The target is a 4-vinyl reductase 4VR domain-containing protein from Candidatus Marsarchaeota group 2.

Target sequence: MLELLVREIESDDAGRASRYMKGVAKRLARELLGKRATTVGVKEAADLLNNLGFHTSYSETDGEATITSANCILRRLALKHSTQVCSGLHTWLIEELTGKGSVKLERCMAYGDEVCVHTVPFPNRVAN

Starting antibody Fv, with the heavy and light chains each numbered sequentially: VH: QVQLVQSGAEVKKPGASVKLSCKASGYTFTSHTMHWVRQAPGQSLEWLGWIVPSTGGTQYSQKFQDRVTITRDTSARTSYMELSSLRSGDTAVYFCARAIKKGGRPAFDYWGKGTLVTVSS VL: DIQMTQSPDSLAVSLGERATINCKSSQSLYEEPFRKEFLAWYQQKPGQPPKVLIYWASTRYSGVPDRFSASGSGTDFTLTISSLQAADVAVYYCHQALQPPLTFGQGTKVEIK

In silico complex, binder last:
């Protein structure tokens, strides 16, 4: 499934590849969410990614959540086609699973990091 | 104090192989990706590849993928680069370089002094 | 492969004057998930390895004098030395770290006029 979707993306120019990857992420997130009426929290998103084989772990510090992935199942395709397959699709998949638009990629194995690290800031809490 | 100490100059004939070493000190060896970069006389820099020392994972320039091998020995805090099937165009100074510890490894903050490899018939 | 082109190839500037070096990439160096431009600048003096000046297009590496500054986005980048000193005579390289093979510009030689 993922390899077939990546082949569709690679048939296009770099400018259009981002839009296709965001679309692929949206469709994949819907499959993973199944019949859930809403998106999931960041910890549950990490668990869903772990079930896909990302070998993810979850932590929280100082107003943000961190997802660390020790295996990027997209890495073989990213090395074959484009590093942005790994960095883009993985990041936008987390955004689609959580409904958060502020997911940031901090480290990526496709760029020589040991693991992939994403952060998701929590909204500040100023009310009870 | 971060240091990358490289092995000495080499003179090789075409068709031979060379294996260069780069010993790191002054930092946690496994926490920084190691790169290999060469510079032919009077020319720009040319990237050969990297190794992630904790895992041994590598990425090579497609141009060199059939001839280059990058390895490491974590206990010796040393990276090695081997280039096979040498030709006169491989005459260059070969650098090891440590990736900066920032997301995406966007630059090389410490470099070895380089090892001159001369390939002549 | 991402091609990196610098201009000019050489530059002669009087002491205390501004030196400006341009770098163009064949494709955007912006990586949206990182929200960073994956461009770096290096200084290299004869017989020495390169020394990093700038990463992420505009972030000065620790210990680099503030007369060095850099800007740019997408495919167009600039390194500026606001007041050239004798110690700044060197070759300067731009470098993309977005995609393997990691590539460098051809270099710009900066000399005192």
């Amino acid at each position: 499934m993922l390899e077939l979707l990546v082949r569709e993306i690679e048939s296009d120019d770099a400018g259009r590849a981002s839009r296709y990857m965001k679309g692929v992420a949206k469709r994949l997130a819907r499959e993973l969410l199944g019949k859930r009426a809403t998106t999931v929290g960041v910890k549950e998103a990490a668990d869903l990614l772990n079930n896909l084989g990302f070998h993810t772990s979850y932590s929280e510090t100082d107003g943000e959540a961190t997802i660390t992935s020790a295996n990027c199942i997209l890495r073989r395709l990213a090395l074959k086609h484009s590093t942005q397959v790994c960095s883009g699709l993985h990041t936008w998949l987390i955004e689609e699973l959580t409904g958060k638009g502020s997911v940031k990629l901090e480290r990526c194995m496709a760029y020589g990091d040991e693991v992939c690290v994403h952060t998701v800031p929590f909204p500040n809490r100023v009310a009870n | 104090q971060v240091q990358l100490v490289q092995s000495g100059a080499e003179v090789k004939k075409p068709g031979a192989s060379v294996k260069l070493s780069c010993k790191a000190s002054g930092y946690t060896f496994t926490s920084h990706t190691m790169h290999w970069v060469r510079q032919a006389p009077g020319q720009s820099l040319e990237w050969l590849g990297w190794i992630v020392p904790s895992t041994g994972g590598t990425q090579y320039s497609q141009k060199f993928q059939d001839r280059v091998t990058i390895t490491r020995d974590t206990s010796a805090r040393t990276s090695y680069m081997e280039l096979s099937s040498l030709r006169s165009g491989d005459t260059a100074v070969y650098f090891c370089a440590r990736a900066i510890k920032k997301g995406g490894r966007p630059a090389f903050d410490y470099w070895g002094k380089g090892t001159l490899v001369t390939v002549s018939s | 492969d991402i091609q990196m082109t610098q201009s000019p190839d050489s530059l002669a500037v009087s002491l205390g004057e501004r030196a400006t070096i341009n770098c163009k990439s064949s494709q955007s160096l912006y990586e949206e998930p990182f929200r960073k431009e994956f461009l770096a600048w290096y200084q290299q003096k004869p017989g020495q390895p390169p020394k990093v000046l700038i990463y992420w297009a505009s972030t000065r590496y620790s210990g680099v004098p503030d007369r060095f500054s850099a800007s740019g986005s997408g495919t167009d980048f600039t390194l500026t030395i606001s007041s050239l000193q004798a110690a700044d005579v060197a070759v300067y390289y731009c470098h993309q770290a977005l995609q393997p093979p990691l590539t460098f510009g051809q270099g710009t030689k900066v000399e005192i006029k």

All structures and binding outcomes here are computed predictions, not measurements.

Problem: The starting antibody has no reliable pose on the target, so the contacts of light Q99 are unknown. Comment on whether light Q99N favours or disfavours binding.

Solution: It favours predicted binding. Light N99 hydrogen-bonds to both the backbone and the side chain of target T83. The shorter amide probably sits at a better distance for these bonds. This variant becomes the parent, the design on which further mutations are made.

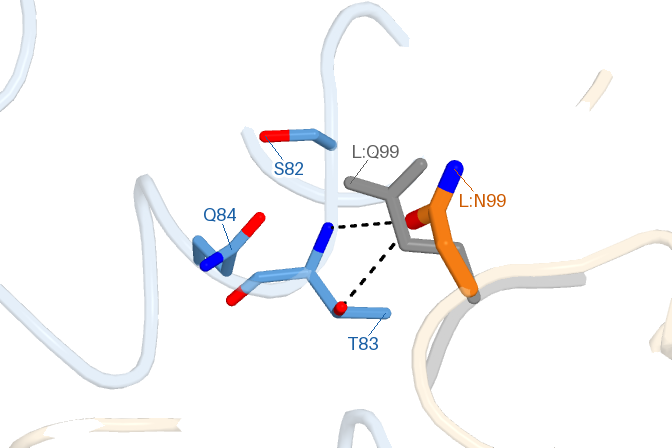
Light Q99N, with the old side chain gray, the new one orange, and target S82, T83 and Q84 blue. Only one of the repeated predictions is pictured each time, with dashes for its possible hydrogen bonds; the text counts only contacts that most of the models share.

Problem: Light L98 rests against target Y111, and its backbone hydrogen-bonds to target T83 and Y111. Could light L98F weaken the interaction?

Solution: Unlikely; it is predicted to strengthen it greatly. Light F98 packs against target Q84, and its backbone now bonds to Q84 and Y111. At target E114, packing by heavy V52 replaces a hydrogen bond from heavy S54. The larger ring may seat the loop better against the target helix. This variant is the new parent.

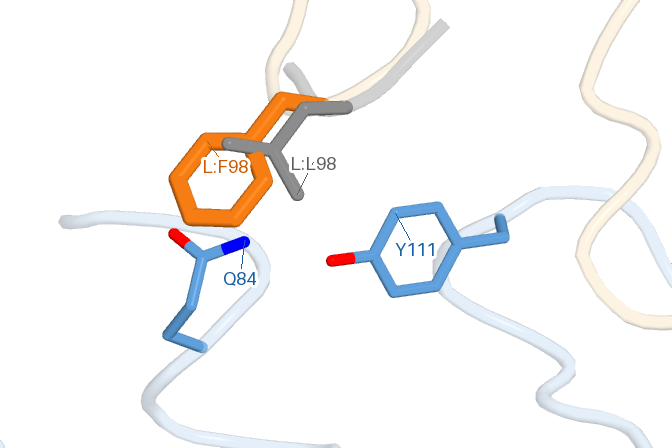
Light L98F with target Q84 and Y111.

Problem: Heavy R105, in CDR-H3, touches target G112 and forms a salt bridge with D113, while lying near the target's positively charged R107. Is binding lower or higher after heavy R105Q?

Solution: Neither; the prediction is essentially the same. Glutamine keeps the G112 contact but sheds both the salt bridge and the repulsion, which may cancel out. Elsewhere, heavy S54 regains its bond to target E114, light E31 loses one to target Q84, and heavy K101 approaches target R107. The parent stays.

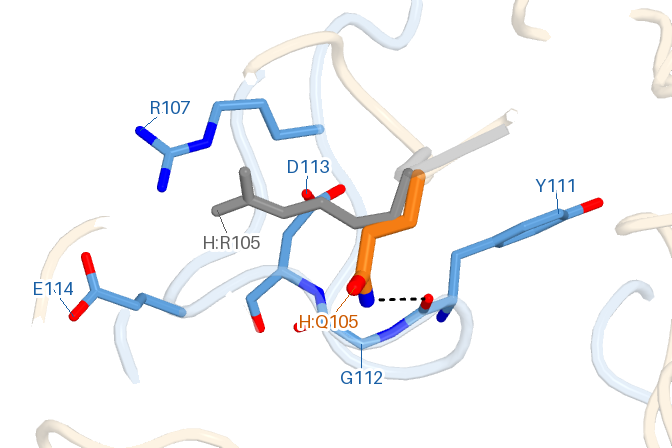
Heavy R105Q with target R107, G112 and D113.

Problem: Heavy T55, in CDR-H2, has no lasting contact with the target. Please say whether heavy T55I tends to improve or spoil binding.

Solution: It tends to spoil predicted binding, and badly. Heavy I55 only grazes target R75. Heavy V52 leaves target E114, light E32 leaves target W92, and light F98 loses its backbone bond to target Q84. Such scattered losses suggest that the antibody sits less well overall. The parent is kept.

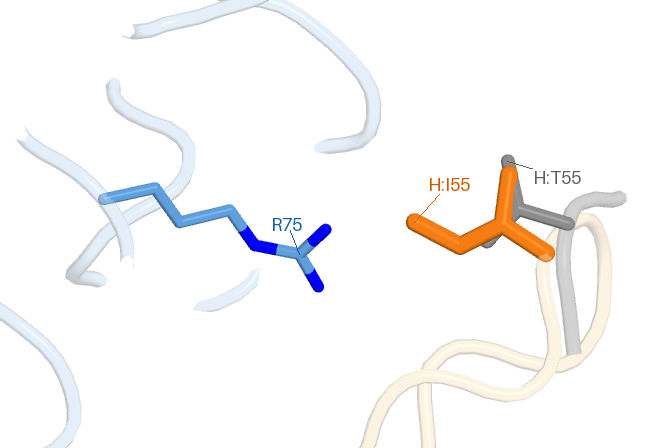
Heavy T55I with target R75.

Problem: Heavy T33, in CDR-H1, hydrogen-bonds to the backbone of target G112. How would heavy T33V change the interaction?

Solution: It would be expected to weaken it greatly, and the variant has no dependable pose. Valine is close to threonine in shape but has a methyl in place of the hydroxyl, so that polar group probably matters. Threonine stays.

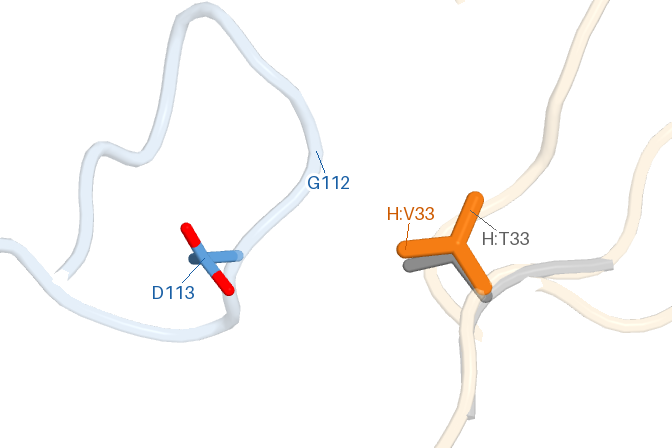
Heavy T33V laid onto the parent's pose, with target G112 and D113.

Problem: Light R35, in CDR-L1, hydrogen-bonds to the backbone of target V103 and lies against target K104. Comment on whether light R35S favours or disfavours binding.

Solution: It strongly disfavours modelled binding. Light S35 makes no stable contact, and a regained backbone bond from light F98 to target T83 does not compensate. Serine is probably too short to reach the target. The mutation is dropped.

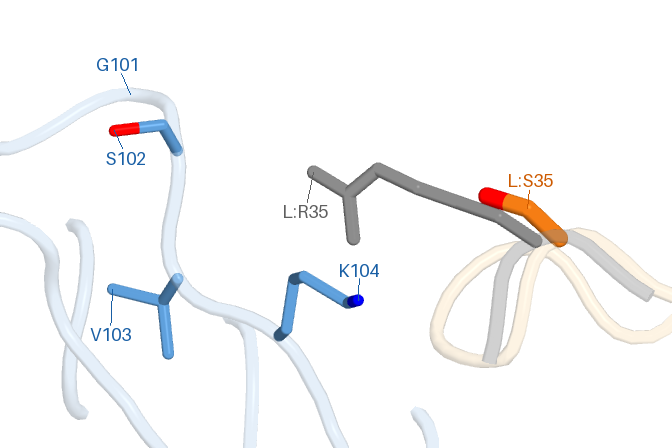
Light R35S with target G101, S102, V103 and K104.

Problem: Heavy Q59 brushes target R75 and L79, while the backbone of heavy G104 hydrogen-bonds to target D113. Could heavy Q59V+G104I weaken the interaction?

Solution: Yes, it is predicted to weaken it severely, leaving no trustworthy pose. A branched side chain in place of glycine may crowd CDR-H3 against the target, but the effects of the two mutations cannot be separated. Neither is kept.

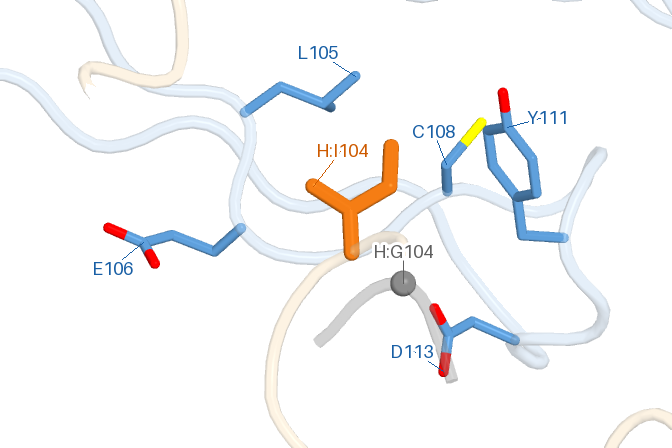
Heavy G104I with target L105, E106, C108, Y111 and D113.

Problem: Heavy G103, in CDR-H3, makes only glancing contact with target E106, R107 and D113. Is binding lower or higher after heavy G103Q?

Solution: Much lower, by prediction. Heavy Q103 hydrogen-bonds to target E106 and the backbone of L105, but the pose shifts. The backbone bonds from heavy G104 to target D113 and from light F98 to target Q84 disappear. Making room for glutamine seems to cost more than its new bonds repay, and glycine stays.

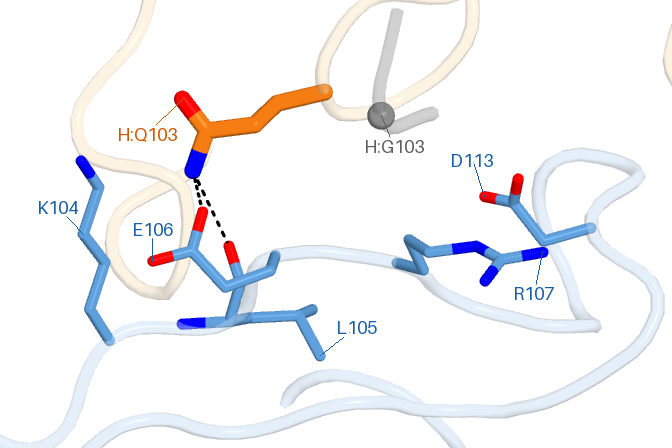
Heavy G103Q with target L105, E106, R107 and D113.

Problem: Heavy K102, in the same loop, just reaches target D113. Does heavy K102F tend to improve or spoil binding?

Solution: It tends to spoil computed binding, by a wide margin. The ring finds no regular partner on the target, and light E31 loses its hydrogen bond to target Q84. A positive charge near acidic D113 may help, though so faint a contact hardly explains the size of the loss. The parent is unchanged.

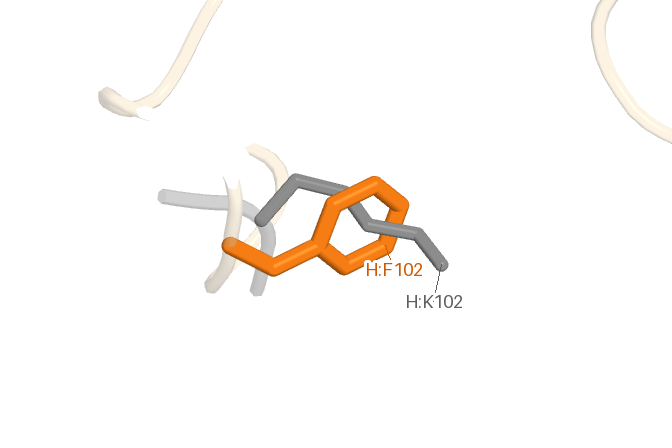
Heavy K102F, with no target residue near enough to be drawn.

Problem: Neither heavy T55 nor heavy G57, both in CDR-H2, touches the target consistently. How would heavy T55I+G57E change the interaction?

Solution: It would strengthen it, according to the prediction. Heavy E57 forms salt bridges with target R75 and R76 and packs against L79, while heavy I55 again only skims R75. Heavy Q59 now leans on target L79 and bonds to its backbone, though heavy V52 loses contact with target G112 and E114. Because T55I alone does much harm in the same parent, the gain points to G57E, whose negative charge likely suits this basic helix. Both mutations pass into the new parent.

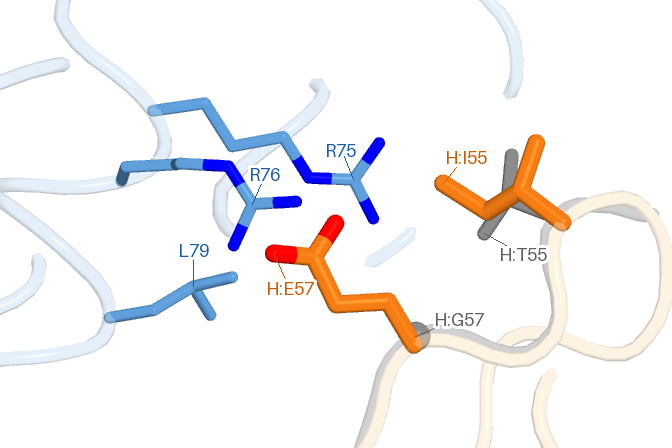
Heavy T55I+G57E with target R75, R76 and L79, the previous parent laid onto the new pose.

Problem: Light P33, in CDR-L1, nestles against target T91, W92 and L105 and shares a backbone-to-backbone hydrogen bond with L105. Comment on whether light P33I favours or disfavours binding.

Solution: It disfavours predicted binding. Isoleucine keeps the packing and extends it to target S87 and G88, but the backbone bond is gone. Despite gains at heavy V52 and light E32, contacts from heavy W50, G104 and R105 to target Y111, D113 and G112, respectively, are also lost. Proline may hold the loop in a shape that suits the wider interface, and it stays.

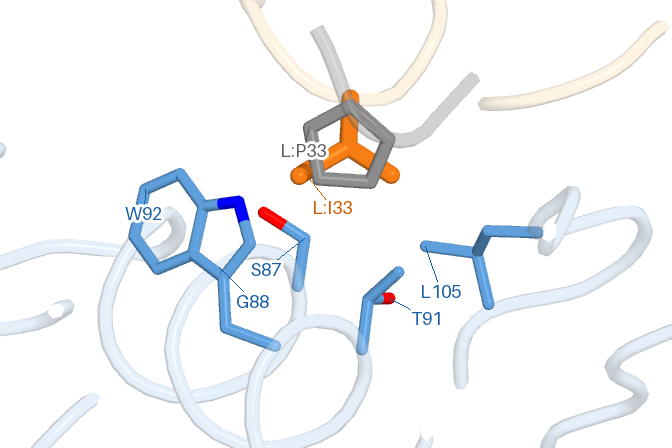
Light P33I with target S87, G88, T91, W92 and L105.

Problem: Heavy E57 pairs with target R75 and R76 and touches L79, while light E32 forms a salt bridge with target K22. Could heavy E57R + light E32L weaken the interaction?

Solution: Yes, a large weakening is predicted, and no reliable pose remains. Arginine would put a positive charge beside the target's arginines, and leucine cannot form a salt bridge with K22. Either or both could be responsible. The parent keeps its glutamates.

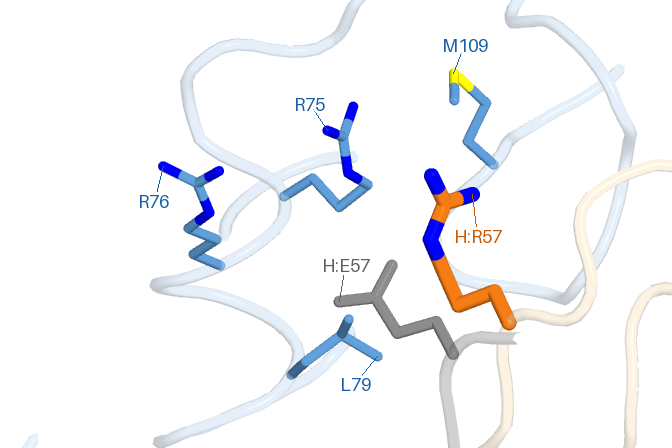
Heavy E57R with target R75, R76, L79 and M109.

Problem: Heavy R105 now bonds to the backbone of target G112 as well as pairing with D113. Light P33 sits against target T91, W92 and L105. Is binding lower or higher after heavy R105H + light P33T?

Solution: Lower, as modelled. Heavy H105 still packs on target G112 and D113, but trades the salt bridge for a hydrogen bond and loses the bond to G112. Light T33 retains proline's contacts, including the backbone bond. Hydrogen bonds from heavy Q59 to target L79 and from light E31 to target Y111 vanish, while heavy S54 gains one to target E114. Lost charge or a looser CDR-L1 could contribute, but neither mutation is tested alone. Both are discarded.

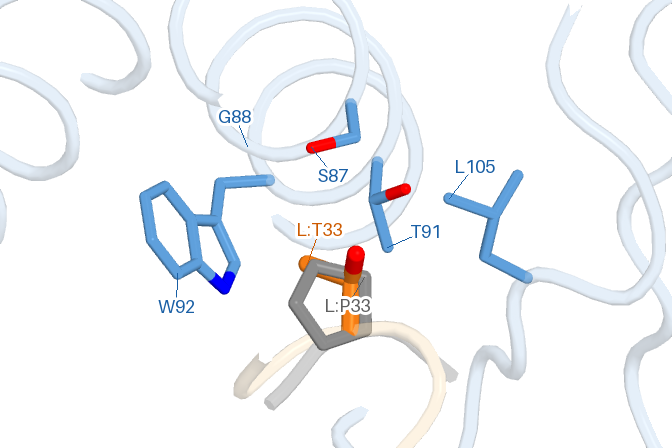
Light P33T with target T91, W92 and L105.

Problem: In the current parent, heavy T33 packs against target G112. Please say whether heavy T33L tends to improve or spoil binding.

Solution: It tends to spoil predicted binding severely, and the antibody cannot be placed with confidence. Together with the valine result, this suggests that the site needs a small, polar side chain. Threonine is retained.

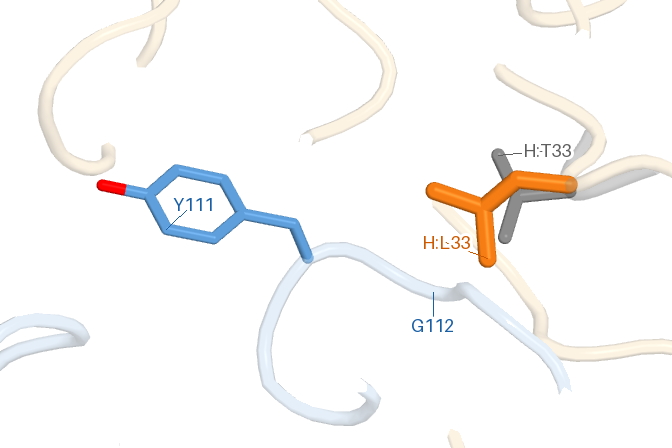
Heavy T33L with target Y111 and G112.

Problem: Light N99, in CDR-L3, rests on target S82 and hydrogen-bonds to the backbone and side chain of target T83. How would light N99M change the interaction?

Solution: It would be expected to weaken it sharply. Methionine merely brushes S82, the T83 bonds are lost, and light F98 loses its backbone bond to target Q84. Since glutamine also fares worse than asparagine, both short length and hydrogen bonding appear to matter. The parent stands.

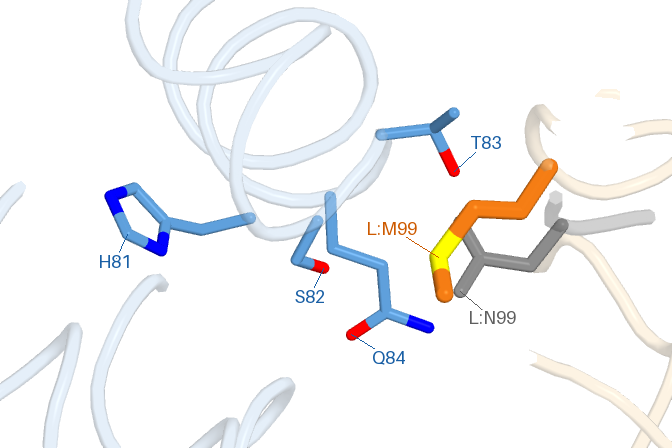
Light N99M with target H81, S82, T83 and Q84.

The best design overall carries light Q99N+L98F and heavy T55I+G57E. It has a confidently modelled interface and is predicted to bind far better than the starting antibody.

Final sequence: VH: QVQLVQSGAEVKKPGASVKLSCKASGYTFTSHTMHWVRQAPGQSLEWLGWIVPSIGETQYSQKFQDRVTITRDTSARTSYMELSSLRSGDTAVYFCARAIKKGGRPAFDYWGKGTLVTVSS VL: DIQMTQSPDSLAVSLGERATINCKSSQSLYEEPFRKEFLAWYQQKPGQPPKVLIYWASTRYSGVPDRFSASGSGTDFTLTISSLQAADVAVYYCHQAFNPPLTFGQGTKVEIK

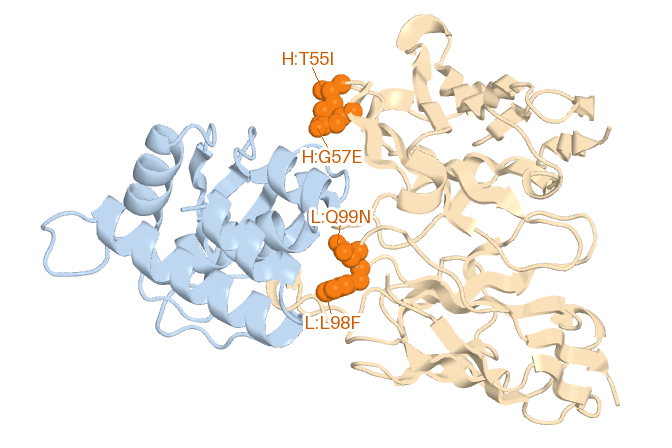
The final complex, with the target pale blue, the antibody pale orange, and side chains that differ from the start as orange spheres.

On the light chain, the predictions favour an aromatic F98 against target Q84 and the short amide of N99 at target T83. In CDR-L1 they favour a rigid P33 against target T91, W92 and L105, and a long R35 reaching target V103. Light E31, F34 and F38 gather around target Y111, and light E32 pairs with target K22, though none of these is mutated alone.

On the heavy chain, they favour an acidic E57 facing target R75 and R76, with heavy Q59 on target L79. A small, polar heavy T33 joins heavy W50, G104 and R105 in holding the target stretch from Y111 to D113, although glutamine does about as well at heavy 105 in an earlier parent.

The predictions argue against adding bulk at the CDR-H3 glycines and against hydrophobic replacements for heavy T33, heavy K102 or light N99, or for heavy T55 on its own. They also disfavour extra side-chain contacts that come at the cost of existing backbone hydrogen bonds.